Our target was a class III-fold aminotransferase, a pyridoxal phosphate-dependent enzyme from an Actinomycetes bacterium. Its sequence, possibly just one domain, was: MANLKLMDANDTVGNAAHLGDVLGQRLAPLESHQGVVEVRRLGTMTGIEVSPVDGLERTGFEICQIMKNNGVLTRPLGDVVVLMPPLAMNDTDLNTVVDVCISAIDQVTG

We started from this antibody Fv: VH: QVQLQQSDAELVKPGASVKISCKASGYTLKRSFMHWAKQKPEQGLEWIGYINLDNGNTKYNEKFKGKATLTADKSSSTAYMQLNSLTSEDSAVYFCKRSPDIHWGQGTTLTVSS VL: DIQMTQSPASLSVSVGETVTITCRASENIGINLAWYQQKQGKSPQLLVYAVNILLDGVPSRFSGSGSGTQYSLKINSLQSEDFGSYYCQHKRNNIYTFGGGTRLEIK

Here is the predicted structure of the unmutated complex.
Amino acid sequence: MANLKLMDANDTVGNAAHLGDVLGQRLAPLESHQGVVEVRRLGTMTGIEVSPVDGLERTGFEICQIMKNNGVLTRPLGDVVVLMPPLAMNDTDLNTVVDVCISAIDQVTG
Amino acid sequence: QVQLQQSDAELVKPGASVKISCKASGYTLKRSFMHWAKQKPEQGLEWIGYINLDNGNTKYNEKFKGKATLTADKSSSTAYMQLNSLTSEDSAVYFCKRSPDIHWGQGTTLTVSS
Amino acid sequence: DIQMTQSPASLSVSVGETVTITCRASENIGINLAWYQQKQGKSPQLLVYAVNILLDGVPSRFSGSGSGTQYSLKINSLQSEDFGSYYCQHKRNNIYTFGGGTRLEIK
């Protein structure tokens, strides 16, 4: 009961919905991105399927390694880059996560 | 395995148009984009634009709008670039480059001479 | 629009020397920087992407560095096959911008 009250008092549920909206807006350009097959999103959980690159066996892994080296930890699932930002993340940090992700995709697939 | 074969060199007169082709062979990704670049002798590379081979959508560098027209034939995996109203400034080698991979065509030399 | 300014425009150097080619972006481009090599009469070949990642098969004498607006390609102990032209490239959201190029000639 106290955890639910704290979530309401800090507006954590509302922030999660806001983060989902920001993600949807910021990731929309990936739908036309030459390295992206599909973007699937449910709230803040996001899967970005990337195109295989000739000469790279693990395209998703390479993207995630670049992201890690630039301060964003995520995991590949084959050729799918998975983003699961914390529910309390602010807009500035979310924008950084998205920018790093897009830049890694730009570099590996281009 | 993947190869991009461009059409042969062209010698044309000022004011004419030319159509350069770029045929992809090997395997096809779920999405394929064909980029074009211009290189004048002893000068750098200039990005012209791209065409999405699946749906025909294009994007142009503003400098080349009205000069270049990009088209594609999805069934033959061939992209085309038409250059209009040719002048000596259009004399260059033109490359195609496929994305999302690293392959470039061999280049097509265009000479515009009266 | 992003501008990429590359220097020097040309270099005459000998086998065994170490060279550095620089590229300056008109704004912060983060990791969106690649390097290409082009030998005479050939198409461009990717060497380095994401600033400092060598494409498989590229010799370790090549290295990329930089951040923000200032980037470099370094070639240690030049070999005869390294002569040709080098280009930096910014790529983001399906758009390419190339630097002016650096021609590396044998002295």
């Amino acid at each position: 009961m106290a955890n639910l009250k704290l979530m309401d008092a800090n507006d954590t549920v509302g922030n999660a919905a806001h983060l989902g909206d920001v993600l949807g807006q910021r990731l929309a350009p990936l739908e036309s991105h030459q390295g992206v097959v599909e973007v699937r999103r449910l709230g803040t959980m996001t899967g970005i399927e990337v195109s295989p690159v000739d000469g790279l066996e693990r395209t998703g892994f390479e993207i995630c390694q670049i992201m890690k080296n630039n301060g964003v930890l995520t995991r590949p699932l084959g050729d799918v880059v998975v983003l699961m930002p914390p529910l309390a993340m602010n807009d500035t940090d979310l924008n950084t996560v998205v920018d790093v992700c897009i830049s890694a995709i730009d570099q590996v697939t281009g | 395995q993947v190869q991009l074969q461009q059409s042969d060199a062209e010698l044309v007169k000022p004011g004419a148009s030319v159509k350069i082709s770029c045929k992809a062979s090997g395997y096809t990704l779920k999405r394929s984009f064909m980029h074009w670049a211009k290189q004048k002798p002893e000068q750098g590379l200039e990005w012209i634009g791209y065409i999405n081979l699946d749906n025909g959508n294009t994007k142009y560098n503003e400098k080349f709008k009205g000069k270049a027209t990009l088209t594609a034939d999805k069934s033959s995996s061939t992209a085309y670039m038409q250059l209009n109203s040719l002048t000596s400034e259009d004399s260059a080698v033109y490359f195609c480059k496929r994305s999302p991979d690293i392959h470039w065509g061999q280049g097509t030399t265009l000479t515009v001479s009266s | 629009d992003i501008q990429m300014t590359q220097s020097p425009a040309s270099l005459s150097v000998s086998v065994g020397e170490t060279v550095t080619i620089t590229c300056r972006a008109s704004e912060n481009i983060g990791i969106n920087l690649a390097w290409y090599q082009q030998k005479q009469g050939k198409s461009p070949q990717l060497l380095v992407y994401a600033v400092n990642i060598l494409l498989d098969g590229v010799p370790s004498r090549f290295s990329g560095s930089g951040s923000g607006t200032q980037y470099s390609l370094k070639i240690n102990s030049l070999q005869s096959e390294d002569f040709g032209s080098y280009y930096c490239q910014h790529k983001r959201n399906n758009i390419y911008t190339f630097g002016g190029g650096t021609r590396l000639e044998i002295k």

The site took in the stretch from P29 to V37, a loop around D54, a helix bearing E62 and I66, and the helix from D99 that leads to G110. Numbering is sequential along each chain, with no antibody scheme. I'll call binder residues heavy or light, and all others are the target's. Every effect on binding comes from a calculation on computed structures, with nothing measured.

## Trial 1: Light I53N and N94G

The binder was changed by light I53N and N94G, and predicted binding suffered. Light I53 had rested against I66, while light N94 had lain against H33 and Q34 and hydrogen-bonded to the backbone of S32 and Q34. Both replacements only grazed the target. Either loss could have mattered, and the starting design remained the running best.

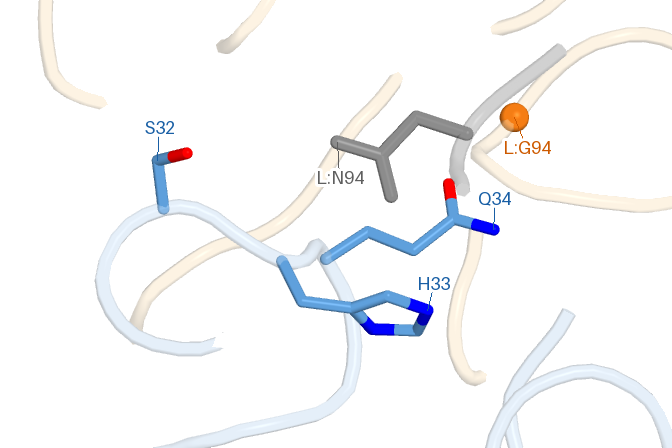
Light N94G is shown beside S32, H33 and Q34, with the old side chain gray, the new one orange and target residues blue. In every panel, a dashed line is a polar contact in that particular model; the text goes by what most predictions agree on, which may be fewer bonds.

## Trial 2: Heavy K97A and light A50L

In the variant with heavy K97A and light A50L, the modelled interaction was greatly weakened. Heavy K97 had hydrogen-bonded to the G110 backbone, and light A50 had nestled against Q107, bonding to it through its own backbone. The variant could not be placed reliably, so its contacts were unknown, and this trial couldn't divide the blame.

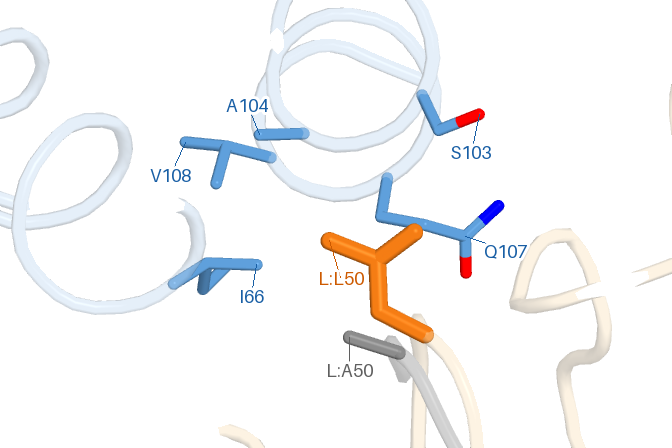
Light A50L is laid onto the earlier pose, near I66, S103, A104, Q107 and V108.

## Trial 3: Heavy D101S

Heavy D101S gave what was likely, by prediction, a better binder than the running best. This CDR-H3 aspartate had only brushed V53, D54, T109 and G110, and serine just skimmed the first two. Elsewhere, heavy V2 settled against D54, and heavy R31 against V36 and S51. Removing a negative charge near D54 plausibly eased repulsion. The mutation was carried forward.

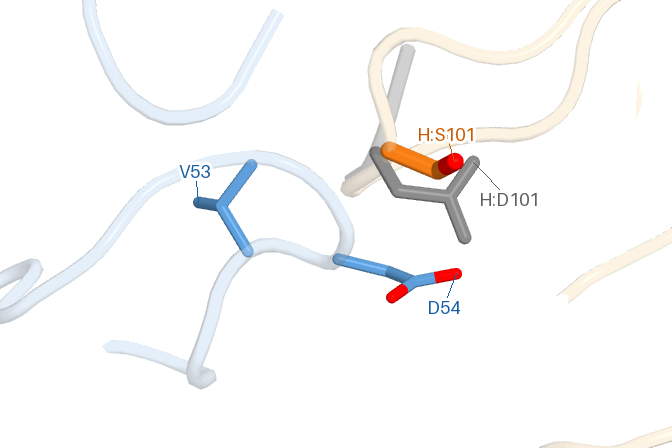
Heavy D101S appears beside V53 and D54.

## Trial 4: Heavy I102R and light I31T

Against the target, the form with heavy I102R and light I31T was predicted to perform far worse than the running best. Heavy I102 had lain against G55 and shared a backbone hydrogen bond with D54, and light I31 had leaned on S103. A long, charged arginine may have fitted that loop poorly, but with two mutations and no trustworthy pose, that remained a guess. Neither was kept.

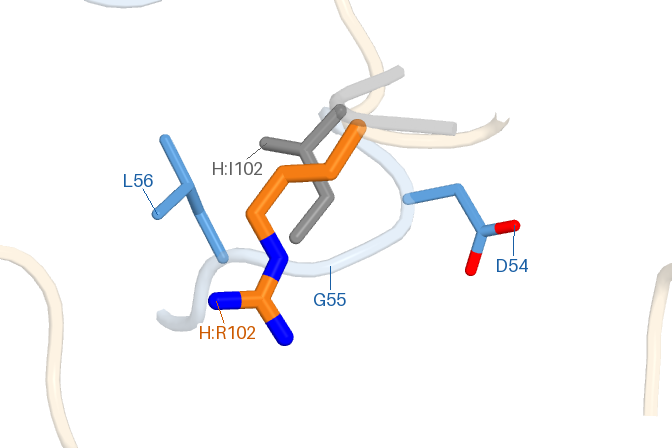
Heavy I102R is laid onto the earlier pose, beside D54, G55 and L56.

## Trial 5: Heavy H35N

The binder was changed by heavy H35N, and what followed was a large predicted impairment. Histidine and asparagine both hydrogen-bonded to Q34 from CDR-H1, so the local contact didn't explain it. However, heavy K30 lost its salt bridge to E49, and heavy R31 its packing against V36 and S51. Perhaps the ring helped position the loop. Histidine stayed.

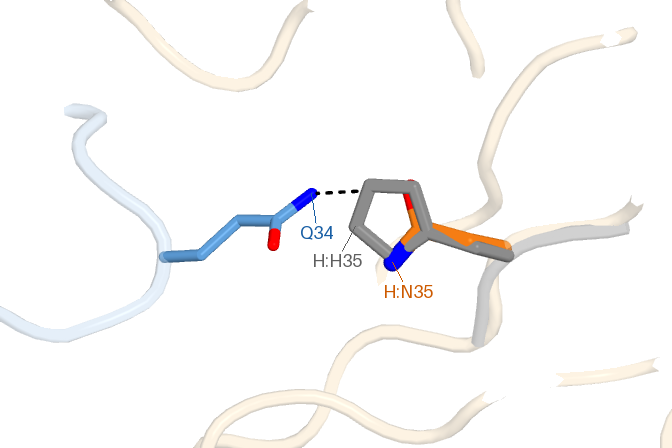
Heavy H35N is shown with Q34.

## Trial 6: Light I31Q

In the light I31Q variant, the computed interaction was weakened. The CDR-L1 isoleucine had pressed against S103, whereas glutamine hardly reached Q107. Light N32 also lost its packing against S103, and light Y49 and A50 each lost a contact with Q107. A flexible polar chain apparently supported this patch less well, and it was dropped.

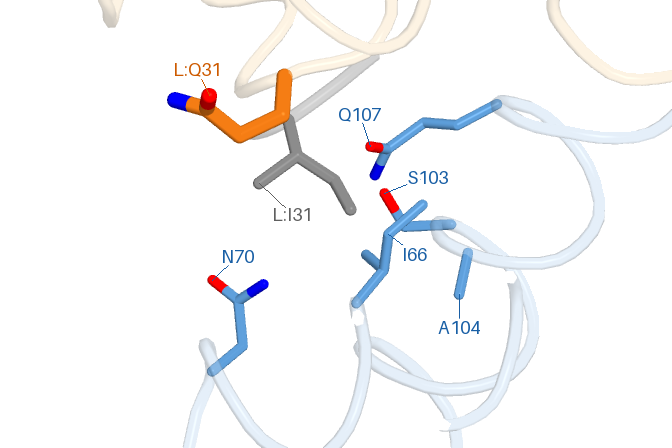
Light I31Q appears with I66, N70, S103, A104 and Q107.

## Trial 7: Light N32L and L33I

Light N32L with L33I made a poorer predicted binder than the running best. Light N32 had hydrogen-bonded to S103 and D106. Leucine lay against S103 and Q107, but its side chain cannot form such bonds. Light position 33 scarcely met Q107 either way, so the lost bonds were the likelier cause, though untested alone. The pair was discarded.

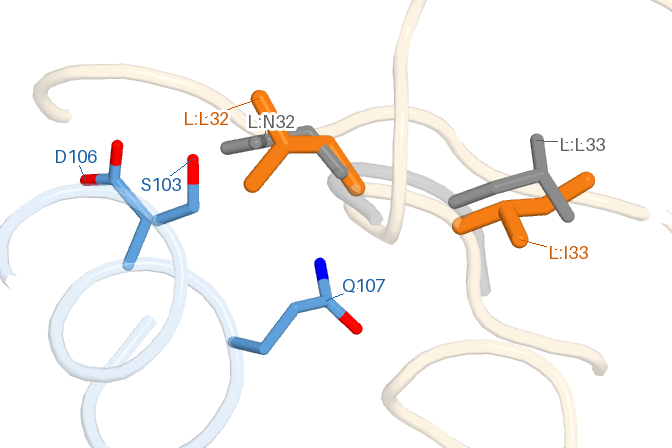
Light N32L and L33I are drawn with S103, D106 and Q107.

## Trial 8: Light I31T and Y49F

The form with light I31T and Y49F performed worse than the running best in the model. Threonine traded packing against S103 for a hydrogen bond to Q107. Light Y49, a framework residue, had contacted L56 and Q107 and hydrogen-bonded to E62. Phenylalanine, lacking the hydroxyl, simply rested against L56 and E62. Heavy H103 also let go of D54. Either mutation could have been responsible, and neither was retained.

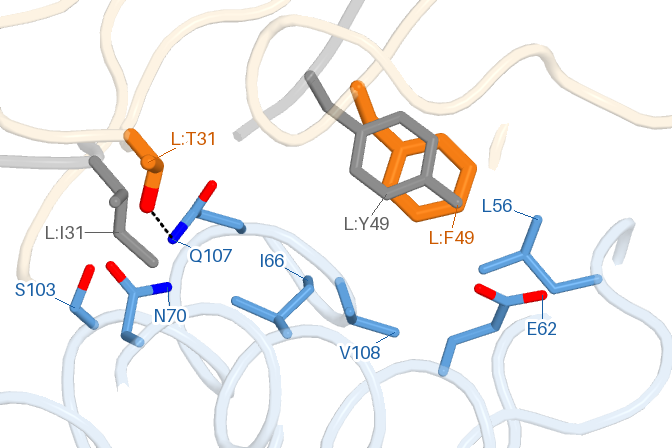
Light Y49F and I31T are shown with residues including L56, E62, S103 and Q107.

## Trial 9: Light Y49R and Y96Q

The binder was changed by light Y49R and Y96Q, and predicted binding was impaired. Arginine formed a salt bridge with E62 and met V108, giving up the tyrosine's packing against L56 and Q107. In CDR-L3, light Y96 had hydrogen-bonded to the G110 backbone, while glutamine found no lasting partner. The new charge pair seemingly couldn't cover those losses, so both tyrosines stayed.

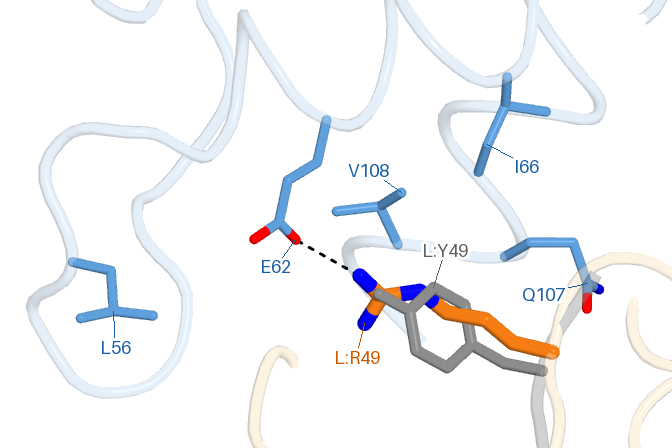
Light Y49R appears among L56, E62, I66, Q107 and V108.

## Trial 10: Heavy P100Y

In the heavy P100Y variant, the predicted interaction was sharply weakened. Proline had sat against V53 and T109, its backbone bonded to that of D54. Tyrosine kept that bond and added others to the backbone of Q34, G35 and T109, but heavy K30 lost V37 and E49. I'd infer that the bulky ring disturbed neighbouring CDR-H1, or that CDR-H3 needed proline's stiffness. Proline was retained.

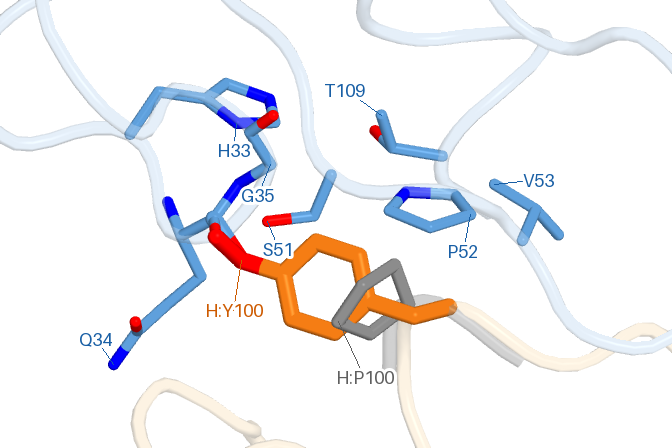
Heavy P100Y is drawn with residues including Q34, G35, V53 and T109.

## Trial 11: Heavy R31L and light L33F

Heavy R31L with light L33F left the binder likely on par with the running best, by calculation. Leucine lost the arginine's bond to the V36 backbone and its contact with S51, but lay along G35, V36 and V37. Light position 33, previously a glancing contact, bonded to Q107 through its backbone, while bonds to D106 and E62 disappeared elsewhere. Gains and losses may have cancelled, and the pair was not adopted.

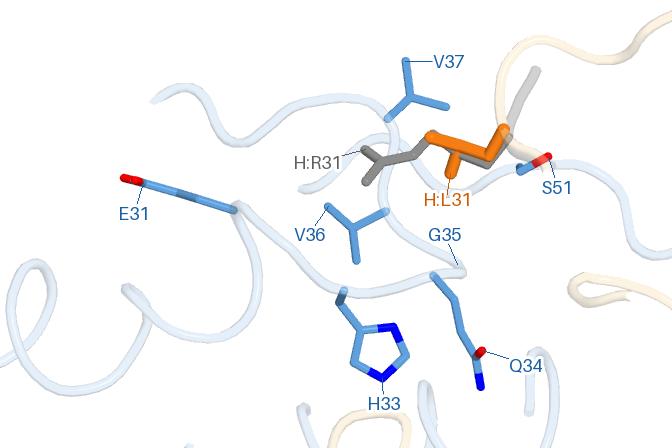
Heavy R31L is shown with residues including G35, V36, V37 and S51.

## Trial 12: Light Y49E

Against the target, the light Y49E form was predicted to do worse than the running best. Tyrosine had offered E62 a hydrogen bond, whereas glutamate put a second negative charge beside it. It touched V108 but no longer covered L56 and Q107. Repulsion and lost packing probably both contributed, and the mutation was set aside.

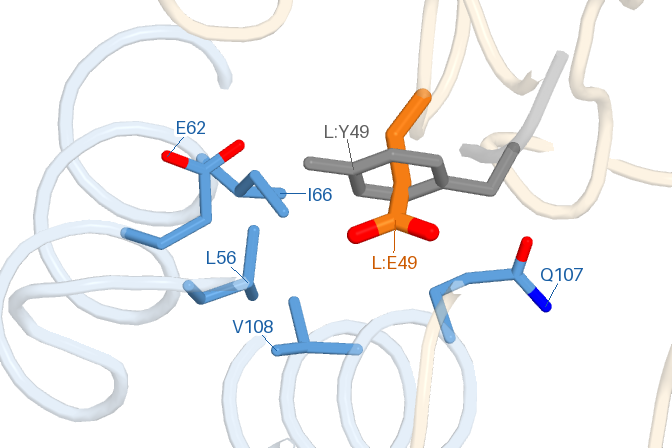
Light Y49E appears with L56, E62, I66, Q107 and V108.

## Trial 13: Light K91N and N93M

The binder was changed by light K91N and N93M, and predicted binding was enhanced. In CDR-L3, light position 91 exchanged contacts with Q107 and G110 for a hydrogen bond to the D106 backbone. Light position 93 kept its backbone bond to D106, and methionine now reached P29, L30, H33 and I102. Between them, light R92 gained a salt bridge to D99. Covering that largely hydrophobic patch was an appealing explanation, although neither mutation was tested alone. Both were carried forward.

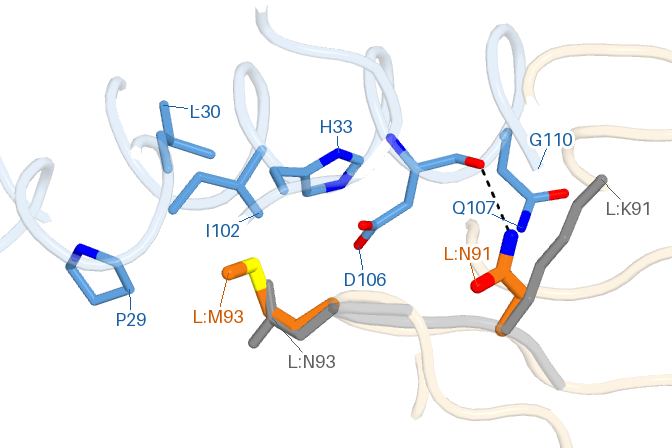
Light N93M and K91N are drawn with P29, L30, H33, I102, D106, Q107 and G110.

## Trial 14: Light R92Y

In the light R92Y variant, the modelled interaction was preserved. Arginine had formed salt bridges with D99 and D106, hydrogen-bonded to S103 and leaned on I102. Tyrosine merely brushed I102 and D106, while light L55 picked up L56. The contacts didn't explain the tie, though salt bridges can cost about as much in shed water as they return. Arginine stayed.

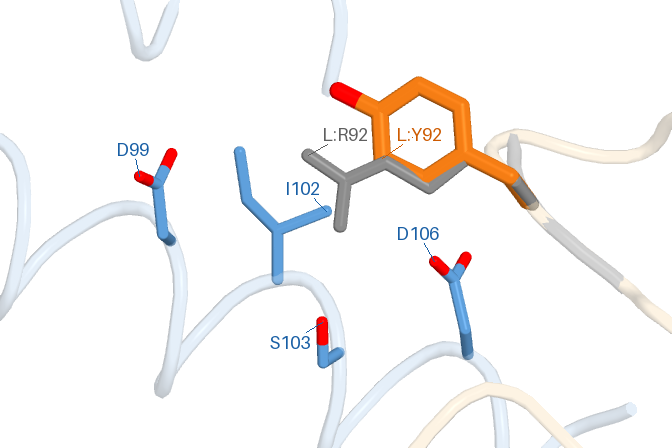
Light R92Y is shown beside D99, I102, S103 and D106.

## Trial 15: Light A50L

Light A50L alone gave a far poorer predicted binder than the running best. Leucine kept the alanine's contacts with Q107 and added I66, so the contacts offered no clear reason. Crowding between CDR-L2 and the two helices was one possibility. The mutation was rejected, and since it could account for trial 2 by itself, the effect of heavy K97A remained unknown.

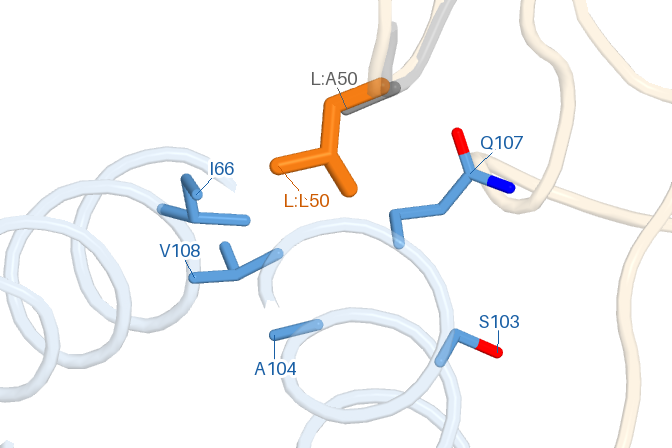
Light A50L appears among I66, S103, A104, Q107 and V108.

## Trial 16: Heavy S99N

Against the target, the heavy S99N form was computed to perform on a par with the running best. Both residues sat against Q34, and asparagine swapped the serine's hydrogen bond to the G110 backbone for one to Q34. It looked like an even exchange, and serine was kept.

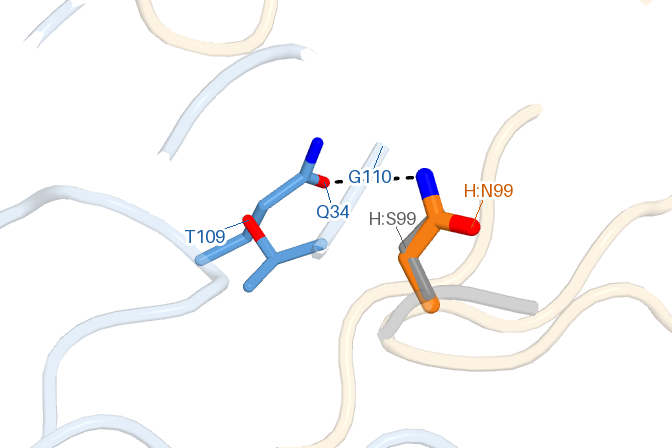
Heavy S99N is drawn with Q34, T109 and G110.

## The overall best

The best design carried heavy D101S with light K91N and N93M. It was predicted to bind far better than the start, and its interface was modelled with confidence. Its sequence was: VH: QVQLQQSDAELVKPGASVKISCKASGYTLKRSFMHWAKQKPEQGLEWIGYINLDNGNTKYNEKFKGKATLTADKSSSTAYMQLNSLTSEDSAVYFCKRSPSIHWGQGTTLTVSS VL: DIQMTQSPASLSVSVGETVTITCRASENIGINLAWYQQKQGKSPQLLVYAVNILLDGVPSRFSGSGSGTQYSLKINSLQSEDFGSYYCQHNRMNIYTFGGGTRLEIK

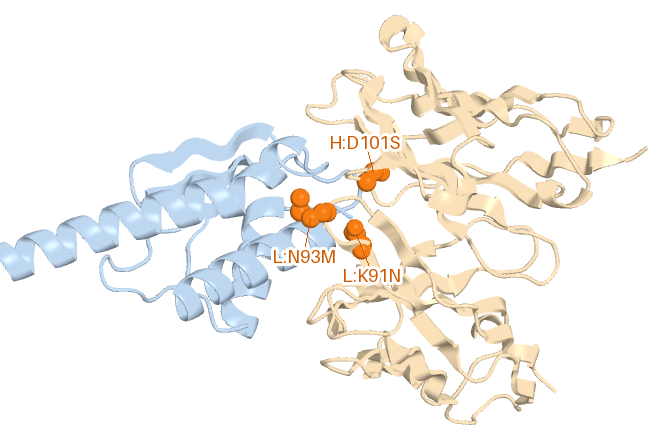
The whole final complex shows the target in pale blue, the binder in pale orange and the side chains that differ from the start as orange spheres.

So what did this target want? Along its helices, the predictions favored a small alanine at light 50, isoleucine over glutamine at light 31, and tyrosine at light 49, offering both a ring and a hydroxyl for E62. Paired mutations, less conclusively, supported hydrophobic methionine at light 93 with asparagine at light 91, a nonpolar light I53, and hydrogen bonding from light N32, N94 and Y96.

On the heavy chain, the predictions favored histidine at 35 facing Q34, proline at 100 against the D54 loop, and a small, neutral serine at 101. Heavy 99 and light 92 each tolerated a substitution, as did heavy 31 and light 33 together.

What the predictions argued against was acidic side chains near D54 or E62, and extra bulk at light 50 or heavy 100, even when that bulk made new contacts.